# Nanobody mutations against a Verrucomicrobiota nucleotidyltransferase domain-containing protein

The target was a nucleotidyltransferase domain-containing protein from Verrucomicrobiota.

Target sequence: MPRISEKQRLQLIEALAAFKPAVIYLFGSFGTPSQHQGSDMDIAFLPSVATDPVACFRIAGELTELFGRQVDLVNLTQASTVFAKEVLRTGTPIAADSPALQQQFEMLTLADYARLNEERQAVLAS

Starting nanobody, numbered sequentially along the chain: QVKLQESGGGLVQPGGSLRLSCASSVPISSNLDMGWYRQAPGKQRELVAGIIRDDTTFYADSVKGRFTISRDDAKNTVFLQMNSLTTEDTAVYYCNAQRNEEERLSVYWGQGTQVTVSS

In silico complex, binder last:
């Protein structure tokens, strides 16, 4: 079963269209067997253009109204490597206008995460 | 995480004024954008006004020139001054806060305050 309905998927695509996202992920517990009544809807996106703060404010409020629950919105160009890895681990791409940019983002995230772990091991061994 | 407390709603005559307040449980200075939405019975919740970083403000067309949003960082409070009220302004007004932490933009809502404009 898909984690969200086709209607919800299209609503997310339209709401985020101004940012021309290469990919949109649904992550966390929403739309999984772990979901409960109060679960937030966690949305991550990889924008292709600079994000305008007024537009971000309007879109975040719009998404909360559309889905009737707390929404967290993550701009992946601003996310830490550890957080981006968590998005990849728990997330499902629900739209991908640029599969090439999606693949590049995912490969770089995994490579950066591997490098981060090597650095942590060196610090912990010292 | 962020708790919002609205106040200042009530009953007012057409042409009158009200000032709404929204107190935040966290500092509003650098990473908390604030705004007001409203919802009339049977209608969708709609944006009224917002104030974001660097005191950039924006308004719905229906309220421009009549409403003014402002903030007081020392009091962690956002205000909505509503002038020249009409019956079309009757709604529950919700405070909205959006916290921009390093990795995510999280949205928080107050419980709402009723504004009723009637003669």

All structures and binding effects described here were predicted, and none was measured.

## 1. F58V and L105T

The design carrying F58V in CDR2 and L105T in CDR3 ranked about level with the starting nanobody, which remained the template. Binder F58 had packed against target V54 and F57, whereas valine reached only V54. Threonine lost the leucine's packing on target C56 and A60 but kept the main-chain hydrogen bond to target L73. The contacts did not explain why reduced packing had no clear cost.

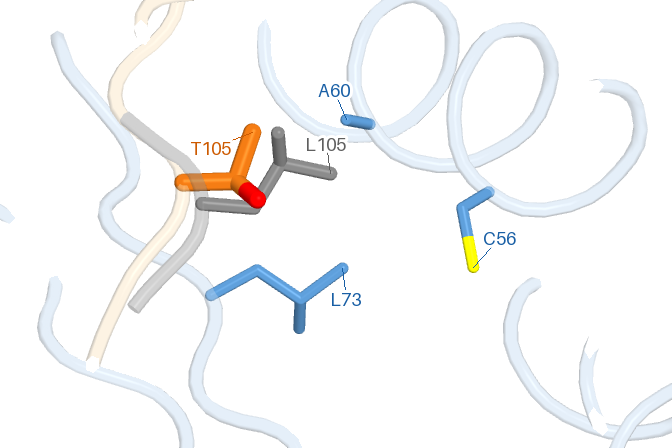
L105T beside target C56, A60 and L73, with the old side chain gray, the new one orange and target residues blue. Each close-up shows one of several predicted models, with close polar atoms joined by dashes; the text goes by what most predictions agree on, which may be fewer bonds.

## 2. E102D

With E102D in CDR3, the modelled interface improved, and this design became the template. The glutamate had made no consistent target contact, and the shorter aspartate only grazed target F83. Neighbouring binder E103, however, gained hydrogen bonds to the backbone and side chain of target S80. The benefit was therefore probably indirect, arising from how the loop settled.

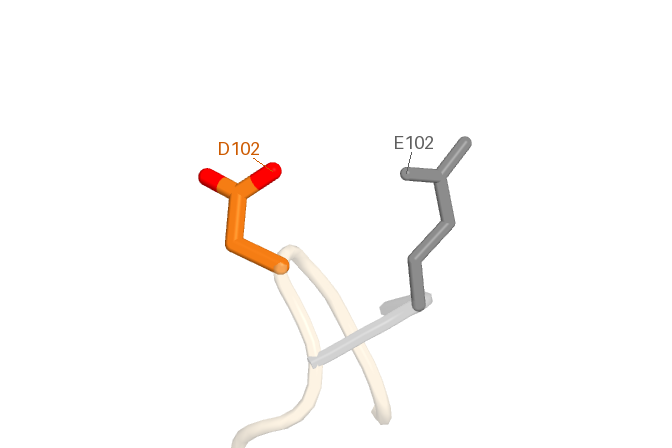
E102D, with the old binder superimposed on the new pose and no target residue near enough to draw.

## 3. D33W and R104H

Combining D33W in CDR1 with R104H in CDR3 ranked far lower than the template. Binder D33 had rested on target F57, while binder R104 had formed salt bridges with target D42 and D72 and packed against target F83. The variant could not be placed reliably. A short, mostly neutral histidine would suit those acidic residues poorly, and tryptophan may have crowded target F57, but the effects were not separated.

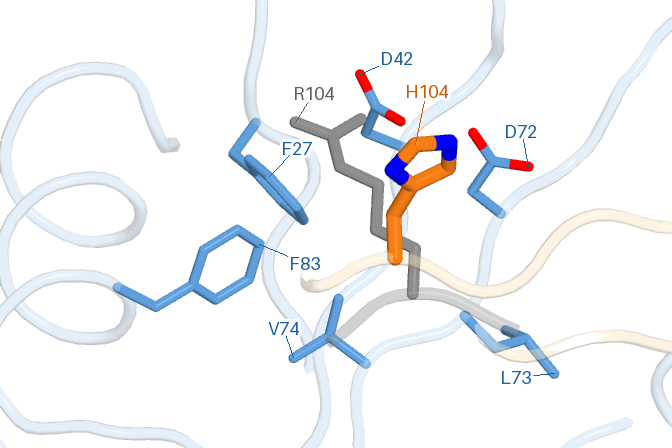
R104H overlaid on the template's pose, near target residues including D42, D72 and F83.

## 4. D33L

D33L alone underperformed the template by a wide margin in silico. Aspartate had lain against target F57, and leucine yielded no dependable binding mode. Although a hydrophobic side chain might seem a natural partner for phenylalanine, this result and the preceding one suggested that the aspartate's small size or polarity mattered.

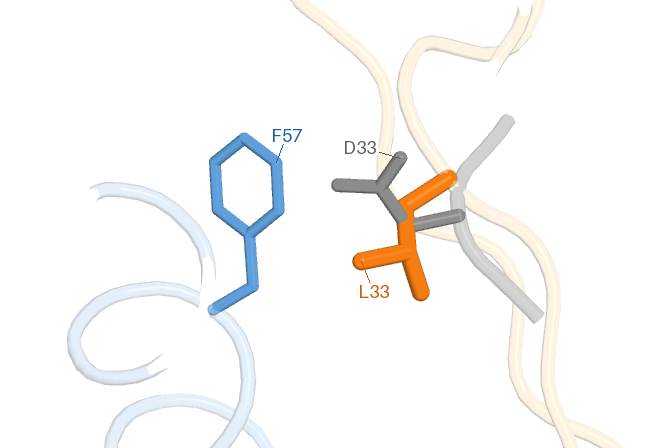
D33L next to target F57.

## 5. F58W and E103L

The modelled interface deteriorated sharply with F58W and E103L. Tryptophan retained target V54 but lost target F57. Leucine packed on target Q78 and A79, giving up the glutamate's hydrogen bonds to target S80 and its contact with target F83.

Elsewhere, binder I52 left target P53, binder Y37 gained a hydrogen bond to the target F57 backbone, and binder R104 met target F27. The new contacts apparently did not compensate, and either mutation could have been responsible.

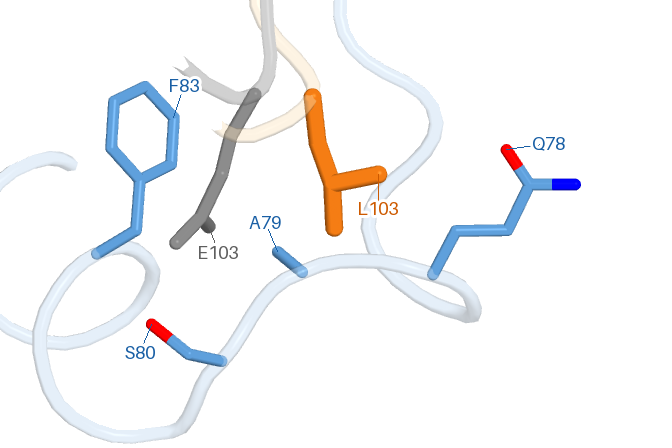
E103L with target Q78, A79, S80 and F83.

## 6. R104N and L105I

The CDR3 pair R104N and L105I ranked lower than the template. Asparagine packed against target D72 and V74 but, being neutral, lost the salt bridges to target D42 and D72. Isoleucine kept the backbone bond to target L73 without the packing on target A60, and binder L47 lost contact with target F57. Removing the charge was a plausible cause, though it was not tested alone.

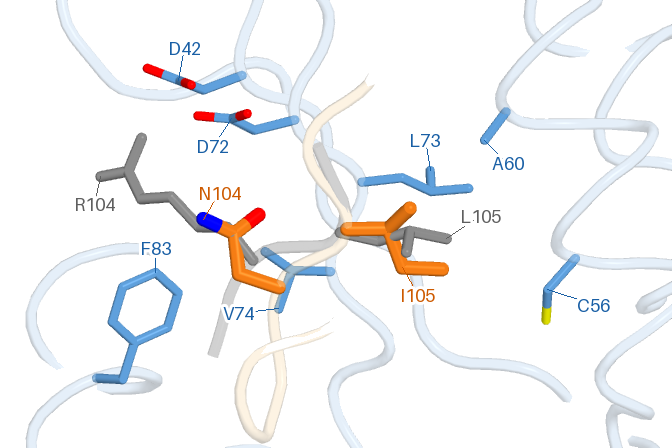
R104N and L105I among target residues including D42, A60, D72, L73 and V74.

## 7. G35I

G35I in CDR1 fell far below the template in the ranking. Glycine had made only marginal contact with target F57, and the isoleucine variant had no well-defined position on the target. A branched side chain probably took up space needed by that aromatic ring.

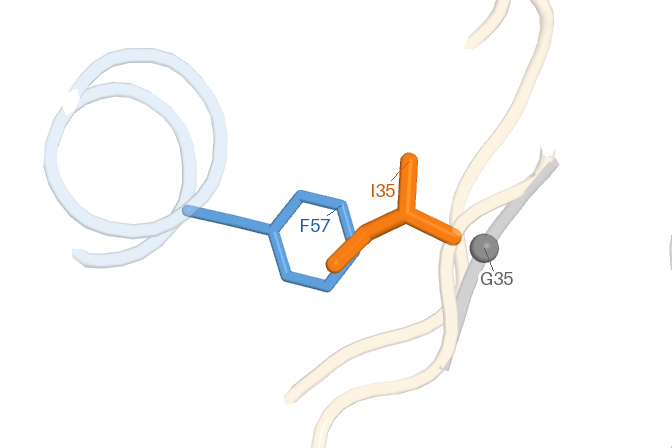
G35I superimposed on the template's pose beside target F57.

## 8. G35Y and V107K

Together, G35Y and the CDR3 mutation V107K strongly underperformed in silico. Binder V107 had packed on target A60 and T64, with its backbone hydrogen-bonded to target Q70. No reliable complex emerged for the variant. Tyrosine may have obstructed target F57, lysine may have been too long and polar for the valine's site, or both.

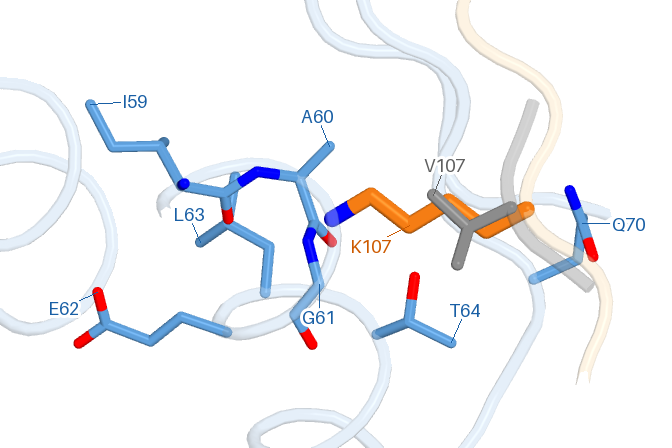
V107K placed on the template's pose, with target residues including A60, T64 and Q70.

## 9. V107W

The single mutation V107W ranked far lower. Valine had fitted against the target helix at A60 and T64, whereas tryptophan left the binder's placement uncertain. Hydrophobicity alone seemed insufficient here, probably because the indole needed more room than the site offered.

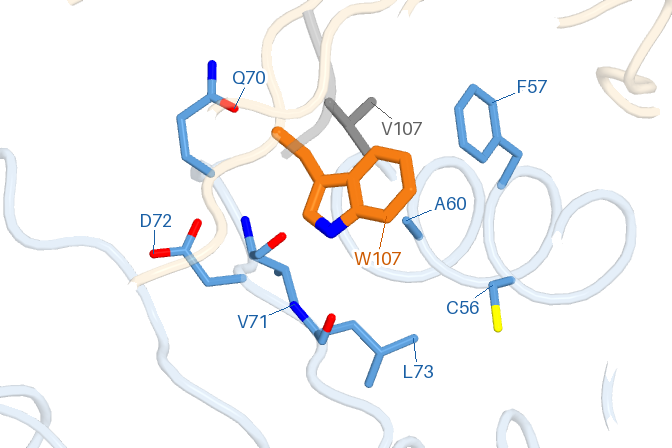
V107W near target residues including F57, A60, Q70 and L73.

## 10. G35M

G35M caused a large deterioration of the modelled interface. The glycine's light contact with target F57 gave way to a complex that could not be modelled with confidence. Since flexible methionine fared like branched isoleucine, added volume was a likelier problem than branching.

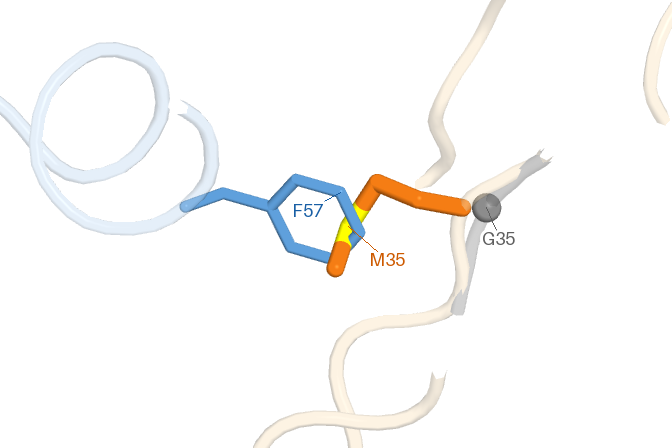
G35M overlaid on the template's pose next to target F57.

## 11. Q98I and L105Y

The design with Q98I and L105Y, both in CDR3, ranked far below the template. Binder Q98 had packed on target F57 and hydrogen-bonded to its backbone, while binder L105 had contacted target A60 and paired with the backbone of target L73. The variant's pose was unresolved. An isoleucine side chain cannot supply the glutamine's hydrogen bond, and tyrosine may have been too large, but their separate contributions remained unknown.

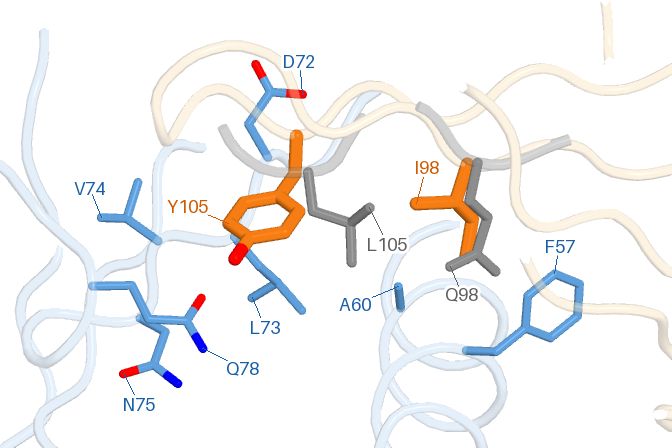
Q98I and L105Y laid onto the template's pose, with target residues including F57, A60 and L73.

## 12. F58V

On its own, F58V underperformed the template in silico. As in design 1, valine kept target V54 and lost target F57, suggesting that the phenyl ring helped by spanning both. That earlier design had ranked level, however, so the cost may have depended on its accompanying L105T or its different template.

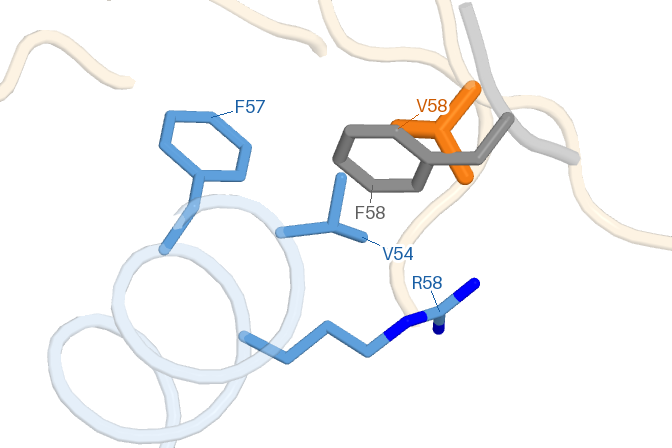
F58V facing target V54, F57 and R58.

## 13. G35E and N96F

Pairing G35E with N96F in CDR3 lowered the ranking greatly. Both original residues had sat at the edge of contact with target F57, and binder N96 had also brushed target G61. The variant gave no trustworthy pose. Crowding against the target helix would fit the other substitutions at binder position 35, although the new charge could also have contributed.

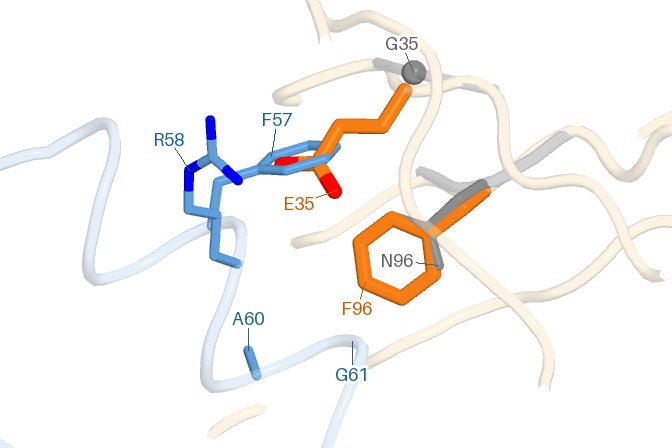
G35E and N96F superimposed on the template's pose, with target F57, R58, A60 and G61.

## 14. M34W

The modelled interface deteriorated with M34W in CDR1. Both methionine and tryptophan made only slight contact with target F57. However, binder L47 lost its packing on that residue, and binder E103 lost its hydrogen bond to the target S80 backbone. This position usually points into a nanobody's core, so the extra bulk may have shifted the binding surface from within.

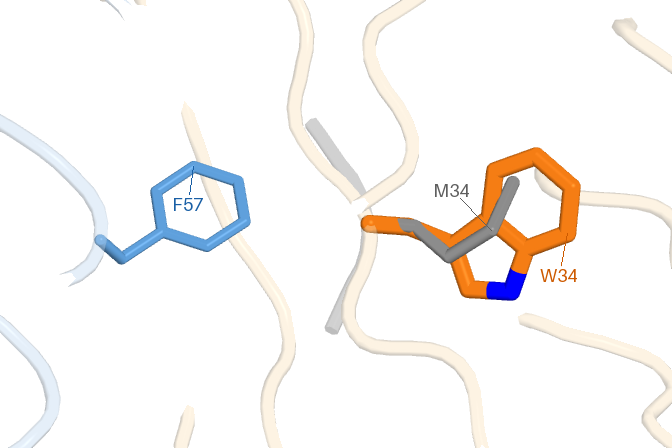
M34W and target F57.

## 15. V107L

V107L ranked lower than the template. Leucine preserved the packing on target A60 and the backbone hydrogen bond to target Q70 but lost target T64, while binder Y37 gained contact with target G61. The penalty was smaller than for tryptophan, consistent with a site suited to a compact side chain.

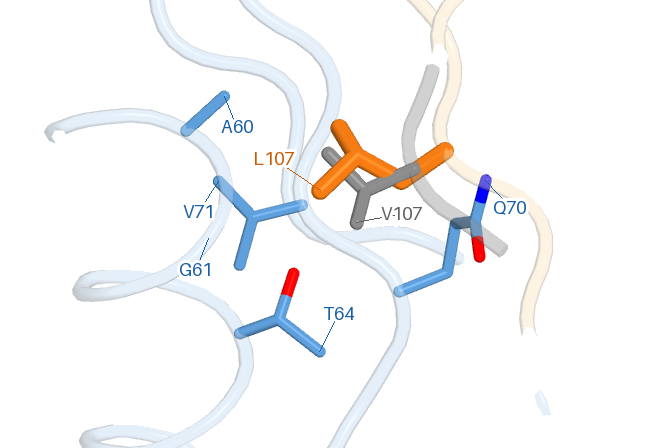
V107L with target A60, G61, T64, Q70 and V71.

## 16. E103G and L105I

E103G with L105I outperformed the template in silico, and both were carried forward alongside E102D. Glycine gave up the glutamate's contacts with target S80 and F83 and formed a main-chain hydrogen bond with target N75. Isoleucine kept the main-chain bond to target L73 but no longer packed on target A60. Binder F58 gained target R58 and binder R104 gained target V74, whereas binder L47 lost target F57 and binder V107 lost target T64.

Glycine's flexibility may have let CDR3 pair further along the target strand. L105I had also appeared in the lower-ranked design 6, but neither mutation was tested alone, so the gain belonged to the pair.

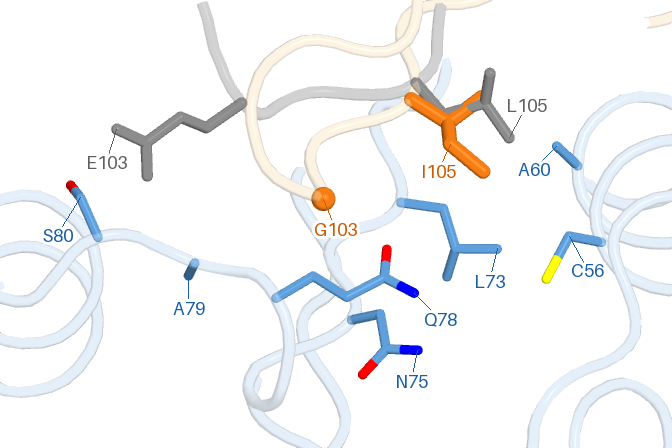
E103G and L105I beside target residues including A60, L73, N75 and S80.

## 17. I52V and T56I

The CDR2 mutations I52V and T56I left the ranking essentially unchanged from the new template and were not kept. Binder I52 had covered target P53, V54 and F57, while valine retained only F57. Binder position 56 skimmed target V54 with either side chain. Why the lost packing was tolerated was not evident from the contacts.

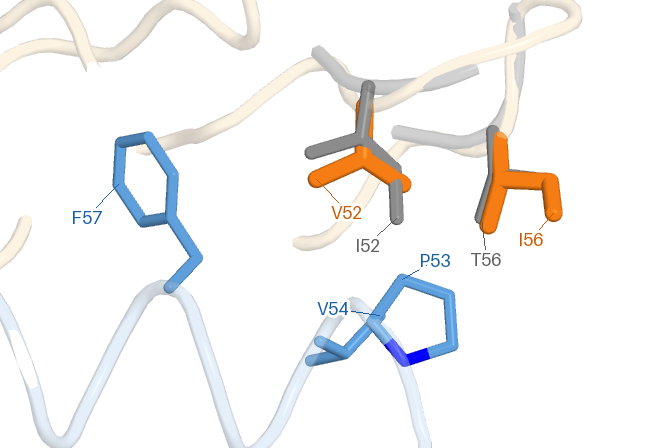
I52V and T56I with target P53, V54 and F57.

## 18. D54G and T56I

D54G with T56I, again in CDR2, performed about as well as the template in silico and was not adopted. Binder position 54 had no persistent target contact before or after. Binder position 56 lost its faint contact with target V54, and binder F58 lost target R58. Both mutated sites appeared peripheral to the interface.

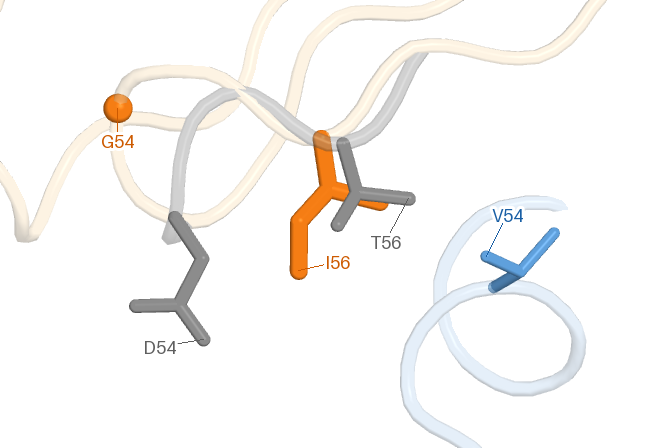
D54G and T56I shown with target V54.

## Final design and target preferences

The best design carried E102D, E103G and L105I. It ranked far higher than the starting nanobody, and its interface was predicted with moderate confidence.

Final sequence: QVKLQESGGGLVQPGGSLRLSCASSVPISSNLDMGWYRQAPGKQRELVAGIIRDDTTFYADSVKGRFTISRDDAKNTVFLQMNSLTTEDTAVYYCNAQRNEDGRISVYWGQGTQVTVSS

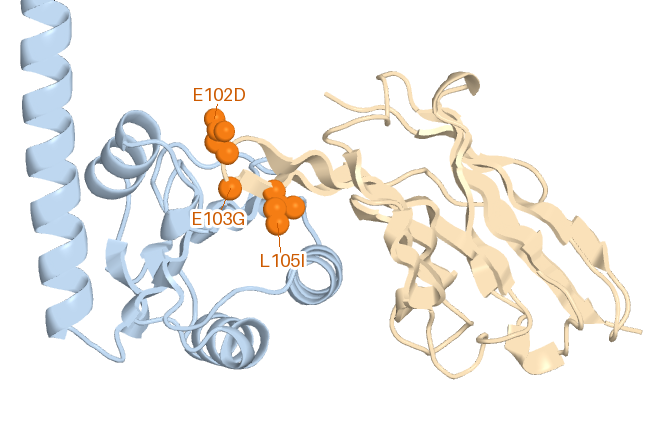
The final complex, with the target pale blue, the binder pale orange and side chains differing from the start as orange spheres.

Along the target strand, the predictions favored main-chain pairing by CDR3, with binder G103 bonded to target N75 and binder I105 to target L73. Binder R104 supplied a positive charge for target D72, which also hydrogen-bonded with binder S106. The shorter aspartate at binder position 102 seemed to help indirectly.

On the target helix, they favored a close fit around F57, formed by the binder's small polar D33, aliphatic I52 (or valine), aromatic F58 and hydrogen-bonding Q98. Compact binder V107 rested on target A60. Framework residues Y37, R45, L47 and W109 met target G61, E65, R58 and T64, respectively, but were never varied.

The predictions disfavored added bulk at binder positions 33, 34, 35 and 107, even when it was hydrophobic. Replacing binder N96, Q98 or R104 also accompanied lower rankings, though each was changed only in combination. Overall, they favored a binder that paired its backbone with the target strand, kept its charged and polar contacts, and left room for the target helix.